The target is a SWIM-type domain-containing protein from Caudoviricetes.

Target sequence: MMQHSTDYNSTYGALGMGDRFQTTQHGKVVTVAWTEGSVDGSLTYVREADGTLATVPTYGRVHVTERAPRCGCGRRFENCEHECEWPEELEDLFMV

Starting antibody Fv, numbered sequentially along each chain: VH: EVQLQESGPSLVKPSQTLSLTCSVTGDSITSNLWSWIRKFPGNKLEYMGYIFFDGNTNYHPSLKSRISITRDTSKNQYYLQLNSVTTEDTATYYCASDNGSVWGAGTTVTVSS VL: DIVLTQSPATLSVTPGDSVSLSCRASQSIGRNLHWYQQKSHESPRLLIKYARVRLSGIPSRFSGSGSGTDFTLSINSVETEDFGMYFCQQVYSNNKTFGGGTKLEIK

Modelled complex:
Amino acid sequence: MMQHSTDYNSTYGALGMGDRFQTTQHGKVVTVAWTEGSVDGSLTYVREADGTLATVPTYGRVHVTERAPRCGCGRRFENCEHECEWPEELEDLFMV
Amino acid sequence: EVQLQESGPSLVKPSQTLSLTCSVTGDSITSNLWSWIRKFPGNKLEYMGYIFFDGNTNYHPSLKSRISITRDTSKNQYYLQLNSVTTEDTATYYCASDNGSVWGAGTTVTVSS
Amino acid sequence: DIVLTQSPATLSVTPGDSVSLSCRASQSIGRNLHWYQQKSHESPRLLIKYARVRLSGIPSRFSGSGSGTDFTLSINSVETEDFGMYFCQQVYSNNKTFGGGTKLEIK
């Protein structure tokens, strides 16, 4: 049985580039390279930093262990309209 | 090294169905999203649609009534089917990975009587 | 649908010139814009992701800038190998629309 912690603090649909998450306590911590939603919003497609691809339910629960840094406007860097420098830790993810 | 190769007819008659195959080597087709893009005479590109890891698809709205993208994971191939073609469908057709980093060489299809 | 308008349609230059190619989106798309080069008889080549991130192997003379609705691809000191078509592509929506292209040609 995979133990689902009361620490599940997010969903697959809320993940974005640079977020780190796990689905079980002591499980693999995964770094997100990118996500894309299905047209009807029921599924999320996730590319992990190691190149792995997954199809997951948008509302499926995960534990985010570390959120990606944000632009000063509070948005993810890919959605920011300000002249923000990209953090070094995100640079490699653009190549995935 | 991931490689993509388009194959299919170079000439299709109006009202027929255009069918193309993209053969993928160096990666599993379940490891990526895969696209079809075409370039018209006059150097205009159109993103036609793509197929997700699970086989679901997204199509350009202008093509939605006539397009089908499918795959065969055992052959490591994905396919384009475009119904009811007209001369306006004459183009070079490319298969590509979703992130745009790998493209096939392209195959030119002429729709003519 | 998101429309991308590229200008100019054709840009005639001499090798060594520095140029800027424009892409304007019909709505704000953040930085969700990619730039491609396509030379004659070749497949498109991805140059820039997310408005400004140059891919590995792309010469440093290429750079991208902009966000929201206005985007620029700059080429500092054009080389003879740079002539060809340049396309922007939005990746904000699932339709992933291309712009109409700019032809960079030798004067």

All structures and binding effects described here are computed, not measured.

## Design 1

Mutating heavy-chain Asn32 to Glu, Phe53 to Tyr and Asp54 to Leu is predicted to weaken binding relative to the starting design. Originally, Asn32 hydrogen-bonds to target Arg47, Phe53 rests against target Tyr45, Leu53 and Ala54, and Asp54 hydrogen-bonds to Tyr45. Leucine cannot supply that side-chain bond, but the variant has no reliable pose and no mutation can be singled out.

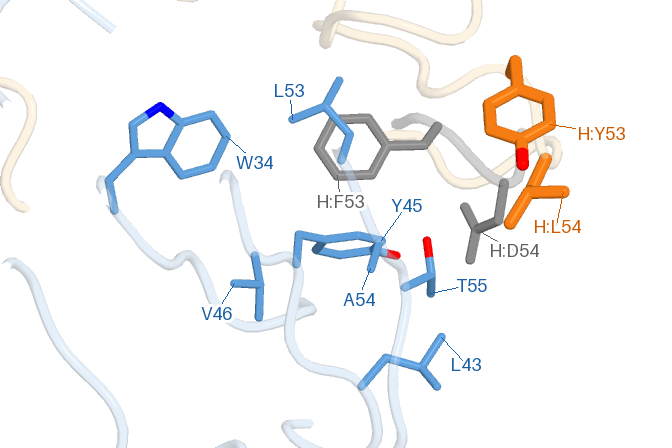
Heavy-chain Phe53 to Tyr and Asp54 to Leu, overlaid on the earlier pose near target Tyr45 and Leu53, with old side chains gray, new ones orange and target residues blue. Throughout, dashed lines are the polar contacts of just the one model drawn; the text goes by what most predictions agree on, which may be fewer bonds.

## Design 2

With heavy-chain Asp54 to Trp and Asn58 to Ser, plus light-chain Tyr50 to Arg, the antibody is predicted to bind far worse. Asp54 meets target Tyr45, Asn58 meets Val39, and Tyr50 lies against Met17, Glu78 and Phe94. Arginine may suit that partly hydrophobic patch poorly, although the new placement is uncertain.

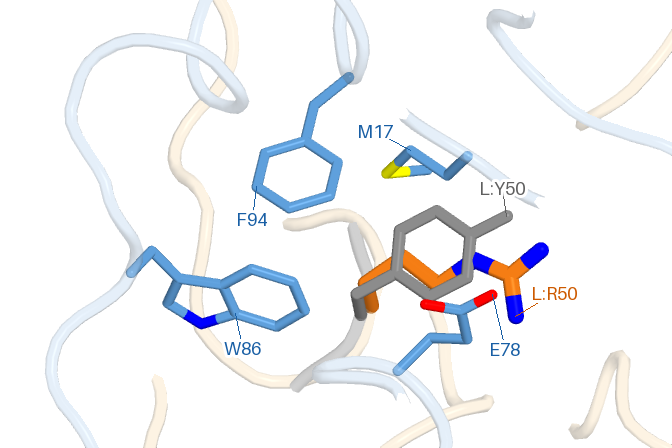
Light-chain Tyr50 to Arg, overlaid on the earlier pose near target Met17, Glu78 and Phe94.

## Design 3

Light-chain Arg52 to Trp, Leu55 to Gln and Ser56 to Gly together give weaker predicted binding. Arg52 hydrogen-bonds to the target's Cys84 backbone and lies against Trp86, while Leu55 contacts target Met95 and Ser56 only grazes it. With no dependable model of the variant, the cause is unresolved.

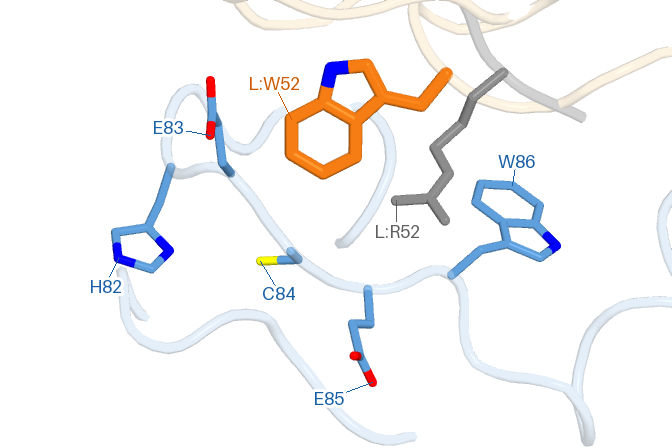
Light-chain Arg52 to Trp near target Cys84 and Trp86.

## Design 4

Light-chain Arg52 to Tyr, alone, is predicted to bind more weakly. The pose is uncertain, but a ring may not replace arginine's reach to the target's Cys84 backbone or its charge beside target Glu83 and Glu85.

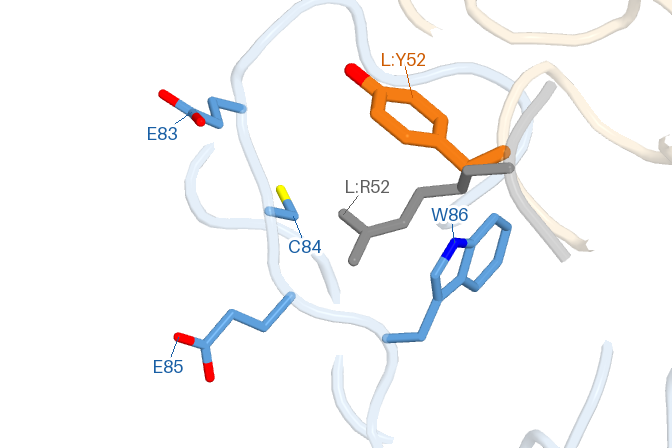
Light-chain Arg52 to Tyr near target Glu83, Cys84 and Glu85.

## Design 5

Combining heavy-chain Phe53 to Leu and Asp54 to Asn with light-chain Tyr50 to Ser makes predicted binding much worse. The mutations remove aromatic rings from beside target Tyr45 and Phe94 and neutralize a hydrogen-bond partner of Tyr45. Any could contribute, and no trustworthy pose emerges.

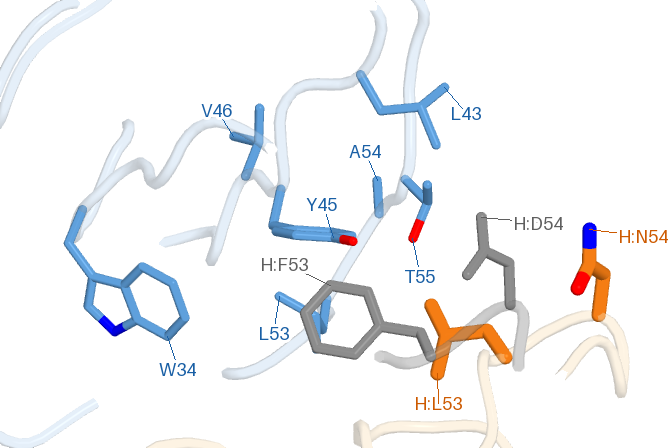
Heavy-chain Phe53 to Leu and Asp54 to Asn near target Tyr45, Leu53 and Ala54.

## Design 6

After light-chain Arg31 to Trp, the antibody is predicted to bind far more weakly. Arg31 lies against target Glu78 and Trp86 and hydrogen-bonds to the backbone of Glu78, Cys80, His82 and Cys84. The variant cannot be placed reliably, but a rigid, neutral indole probably fits this acidic loop less well than a flexible, positive side chain.

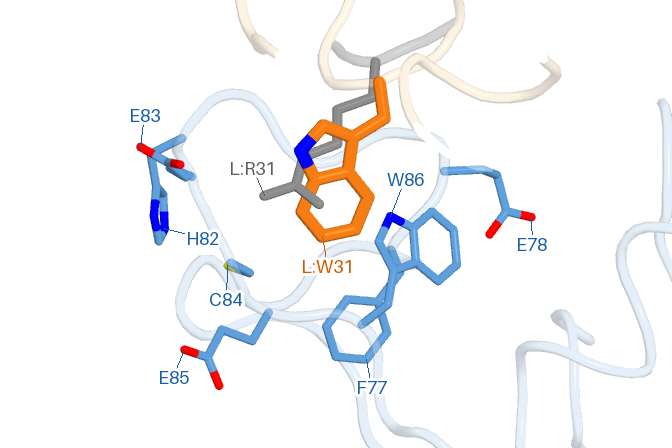
Light-chain Arg31 to Trp near target Glu78, His82, Cys84 and Trp86.

## Design 7

Light-chain Asn94 to Gln is predicted to bind worse. Asn94 only brushes target Glu36 through Val39, and the longer amide yields no settled pose, so the contacts do not explain the loss.

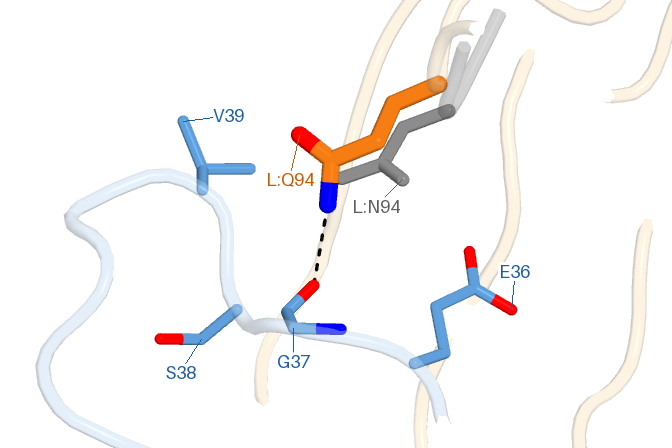
Light-chain Asn94 to Gln near target Glu36 and Val39.

## Design 8

Mutating light-chain Arg52 to Ala also weakens predicted binding. Alanine cannot reproduce arginine's contacts with target Cys84 and Trp86. Although its pose is unresolved, the result suggests that tyrosine's bulk was not the only problem here.

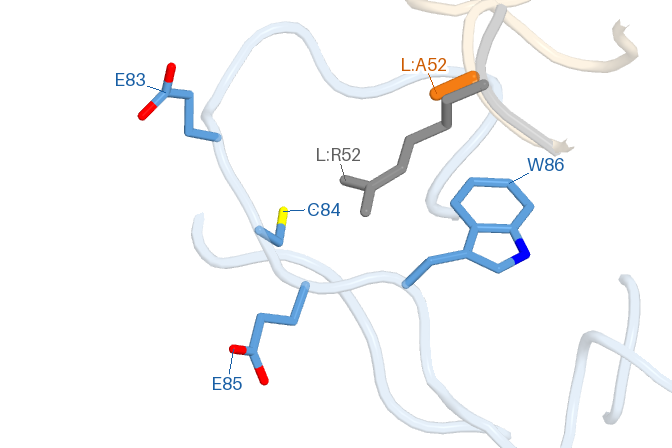
Light-chain Arg52 to Ala near target Cys84 and Trp86.

## Design 9

With light-chain Gly30 to Ser, the design is predicted to bind more weakly. Gly30 skims target Glu78 through Glu81. Serine might crowd that stretch or restrict the antibody's loop, but no reliable structure confirms either.

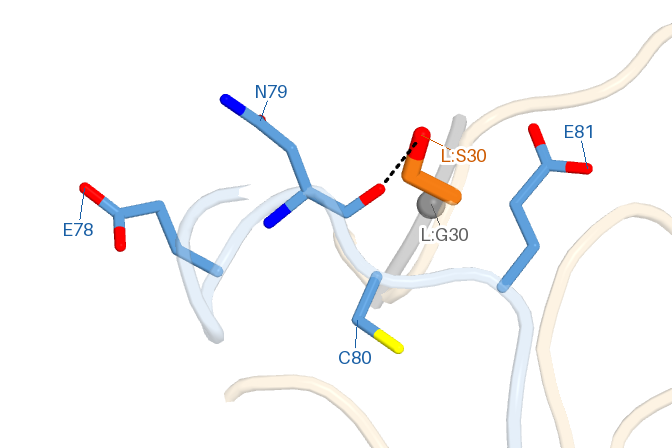
Light-chain Gly30 to Ser near target Glu78, Asn79 and Glu81.

## Design 10

Heavy-chain Asp54 to Ser, with light-chain Ser28 to Ala and Arg52 to Lys, is predicted to bind worse. The original residues hydrogen-bond to target Tyr45, Glu81 and Cys84, respectively. Lysine keeps the charge and alanine removes a hydroxyl, but their effects are inseparable and the pose is uncertain.

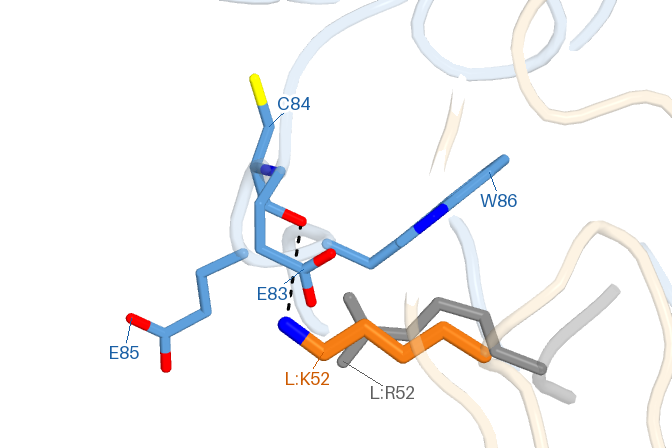
Light-chain Arg52 to Lys near target Cys84, Glu85 and Trp86.

## Design 11

Heavy-chain Asn56 to Asp is predicted to bind much more weakly. Asn56 hydrogen-bonds to target Tyr45. Aspartate is similar in size but cannot donate a side-chain hydrogen bond, and it adds negative charge against an acidic target. Either could matter, though no dependable pose is available.

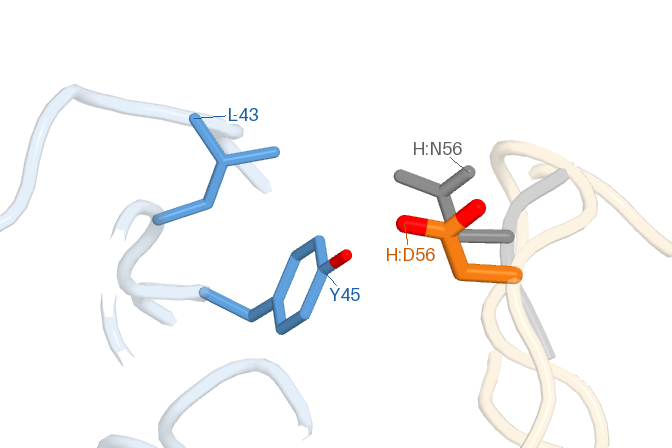
Heavy-chain Asn56 to Asp near target Leu43 and Tyr45.

## Design 12

Heavy-chain Phe52 to Leu is predicted to bind more tightly and becomes the best design so far. Both side chains rest on target Tyr45. Elsewhere, light-chain Arg31 gains contact with target Phe77, and light-chain Asn94 hydrogen-bonds to target Glu36. The benefit may therefore come from a small adjustment across the interface.

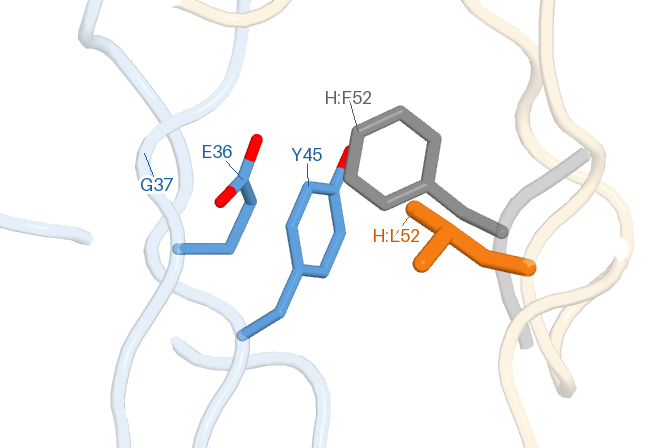
Heavy-chain Phe52 to Leu near target Glu36 and Tyr45.

## Design 13

Heavy-chain Leu52 to Tyr, with light-chain Lys49 to Tyr and Leu55 to Met, is predicted to bind far worse than Design 12. Previously, Leu52 contacts target Tyr45, framework Lys49 hydrogen-bonds to the target's Phe94 backbone, and Leu55 meets target Met95. Losing the lysine's bond is one possible cause, but the variant's placement is unknown.

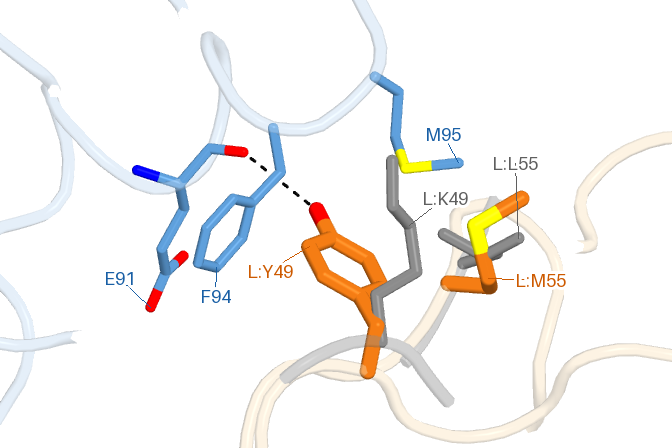
Light-chain Lys49 to Tyr and Leu55 to Met near target Phe94 and Met95.

## Design 14

Adding heavy-chain Asn99 to Phe to Design 12 gives much tighter predicted binding, making this the best design so far. In CDR-H3, Asn99 has no consistent target contact, whereas phenylalanine lies against target Trp34 and Glu36. The ring plausibly buries previously unused surface. Heavy-chain Asn56 also settles against target Tyr45, while light-chain Arg52 loses its bond to target Cys84.

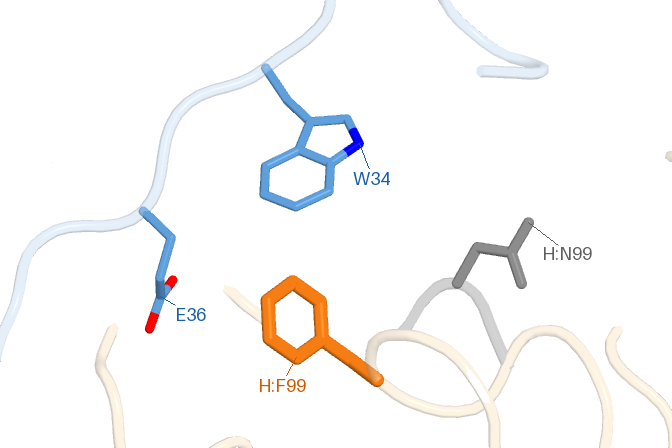
Heavy-chain Asn99 to Phe near target Trp34 and Glu36, with the old binder overlaid on the new pose.

## Design 15

Light-chain Leu55 to Ala is predicted to bind far more weakly than Design 14. Leu55 now only grazes target Met95, and alanine makes no lasting contact. Despite some gains elsewhere, heavy-chain Tyr50 loses its contacts with target Glu36, and heavy-chain Asn56 its packing on target Tyr45. Leucine may thus support the interface indirectly.

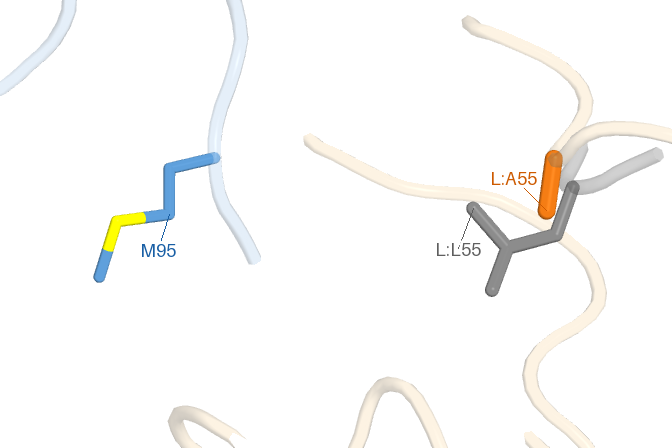
Light-chain Leu55 to Ala near target Met95.

## Design 16

Light-chain Lys49 to Val, Tyr50 to Ser and Arg52 to His make predicted binding much worse than in Design 14. There, Lys49 bonds to the target's Phe94 backbone, Tyr50 contacts target Met17, Glu78 and Phe94, and Arg52 just reaches target Glu83. Losing positive charge may hurt, but the pose is unresolved and no mutation is isolated.

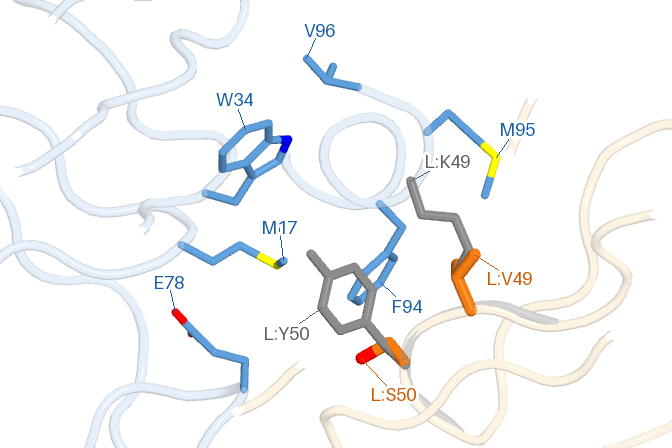
Light-chain Tyr50 to Ser and Lys49 to Val, overlaid on the earlier pose near target Met17, Glu78 and Phe94.

## Design 17

Heavy-chain Leu52 to Tyr, with light-chain Arg31 to Lys and Tyr50 to Gly, is predicted to bind better than Design 14, and all are kept. Tyr52 retains leucine's contact with target Tyr45, gives up target Leu53 and adds a hydrogen bond to target Glu36. Lys31 keeps arginine's contacts with target Phe77, Glu78 and His82, and adds Cys80 and Trp86. Gly50 trades tyrosine's packing for a backbone hydrogen bond to target Trp86.

The pose shifts: heavy-chain Leu33 and Phe53 gain contact with target Trp34, while heavy-chain Ser31 and Asn32 lose their bonds to target Arg47. No mutation can take sole credit, and Tyr52's appearance in Design 13 suggests that context matters.

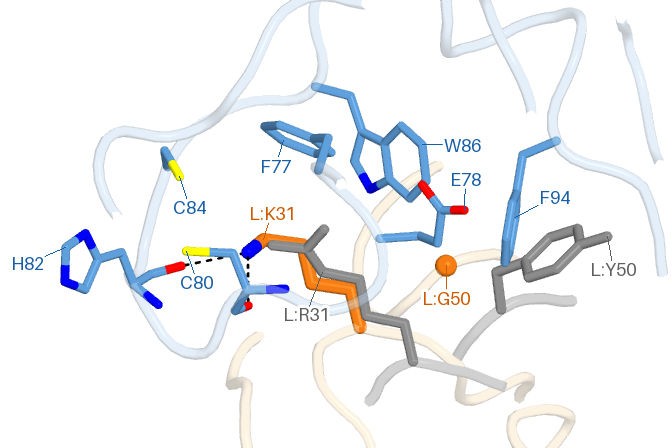
Light-chain Arg31 to Lys and Tyr50 to Gly near target Phe77, Glu78 and Trp86.

## The final design and its interface

Design 17 is the best overall, with a confidently modelled interface and far tighter predicted binding than the start. It carries heavy-chain Phe52 to Tyr and Asn99 to Phe, and light-chain Arg31 to Lys and Tyr50 to Gly.

Final sequence: VH: EVQLQESGPSLVKPSQTLSLTCSVTGDSITSNLWSWIRKFPGNKLEYMGYIYFDGNTNYHPSLKSRISITRDTSKNQYYLQLNSVTTEDTATYYCASDFGSVWGAGTTVTVSS VL: DIVLTQSPATLSVTPGDSVSLSCRASQSIGKNLHWYQQKSHESPRLLIKGARVRLSGIPSRFSGSGSGTDFTLSINSVETEDFGMYFCQQVYSNNKTFGGGTKLEIK

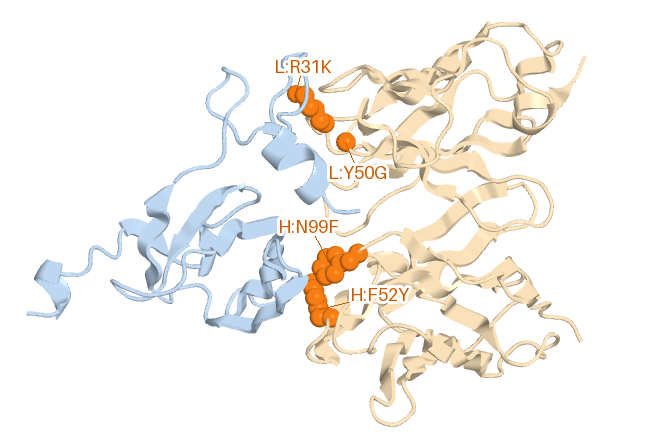
The final complex, with the target pale blue, the binder pale orange and side chains that differ from the start as orange spheres.

On the target's Trp34, Glu36 and Tyr45 strands, the predictions favor aromatic packing with well-placed hydrogen bonds. The clearest gain is heavy-chain Phe99 against Trp34. Heavy-chain Tyr50 and Tyr52 bond to Glu36, while Phe53, Asp54 and Asn56 surround Tyr45.

Along the target's acidic Glu78 to Trp86 stretch, they favor long, positive side chains: lysine or arginine at light-chain 31 and arginine at light-chain 52, which ends in a salt bridge with target Glu85. Light-chain Lys49 supplies hydrogen bonds to the backbone of target Glu91 and Phe94. Glycine at light-chain 50 is supported only in the final combination, and designs with serine or arginine there fare much worse.

The predictions argue most strongly against tryptophan at light-chain 31, aspartate at heavy-chain 56 and alanine at light-chain 55. They also favor keeping light-chain Gly30 and Asn94, where even modest enlargement is unfavorable.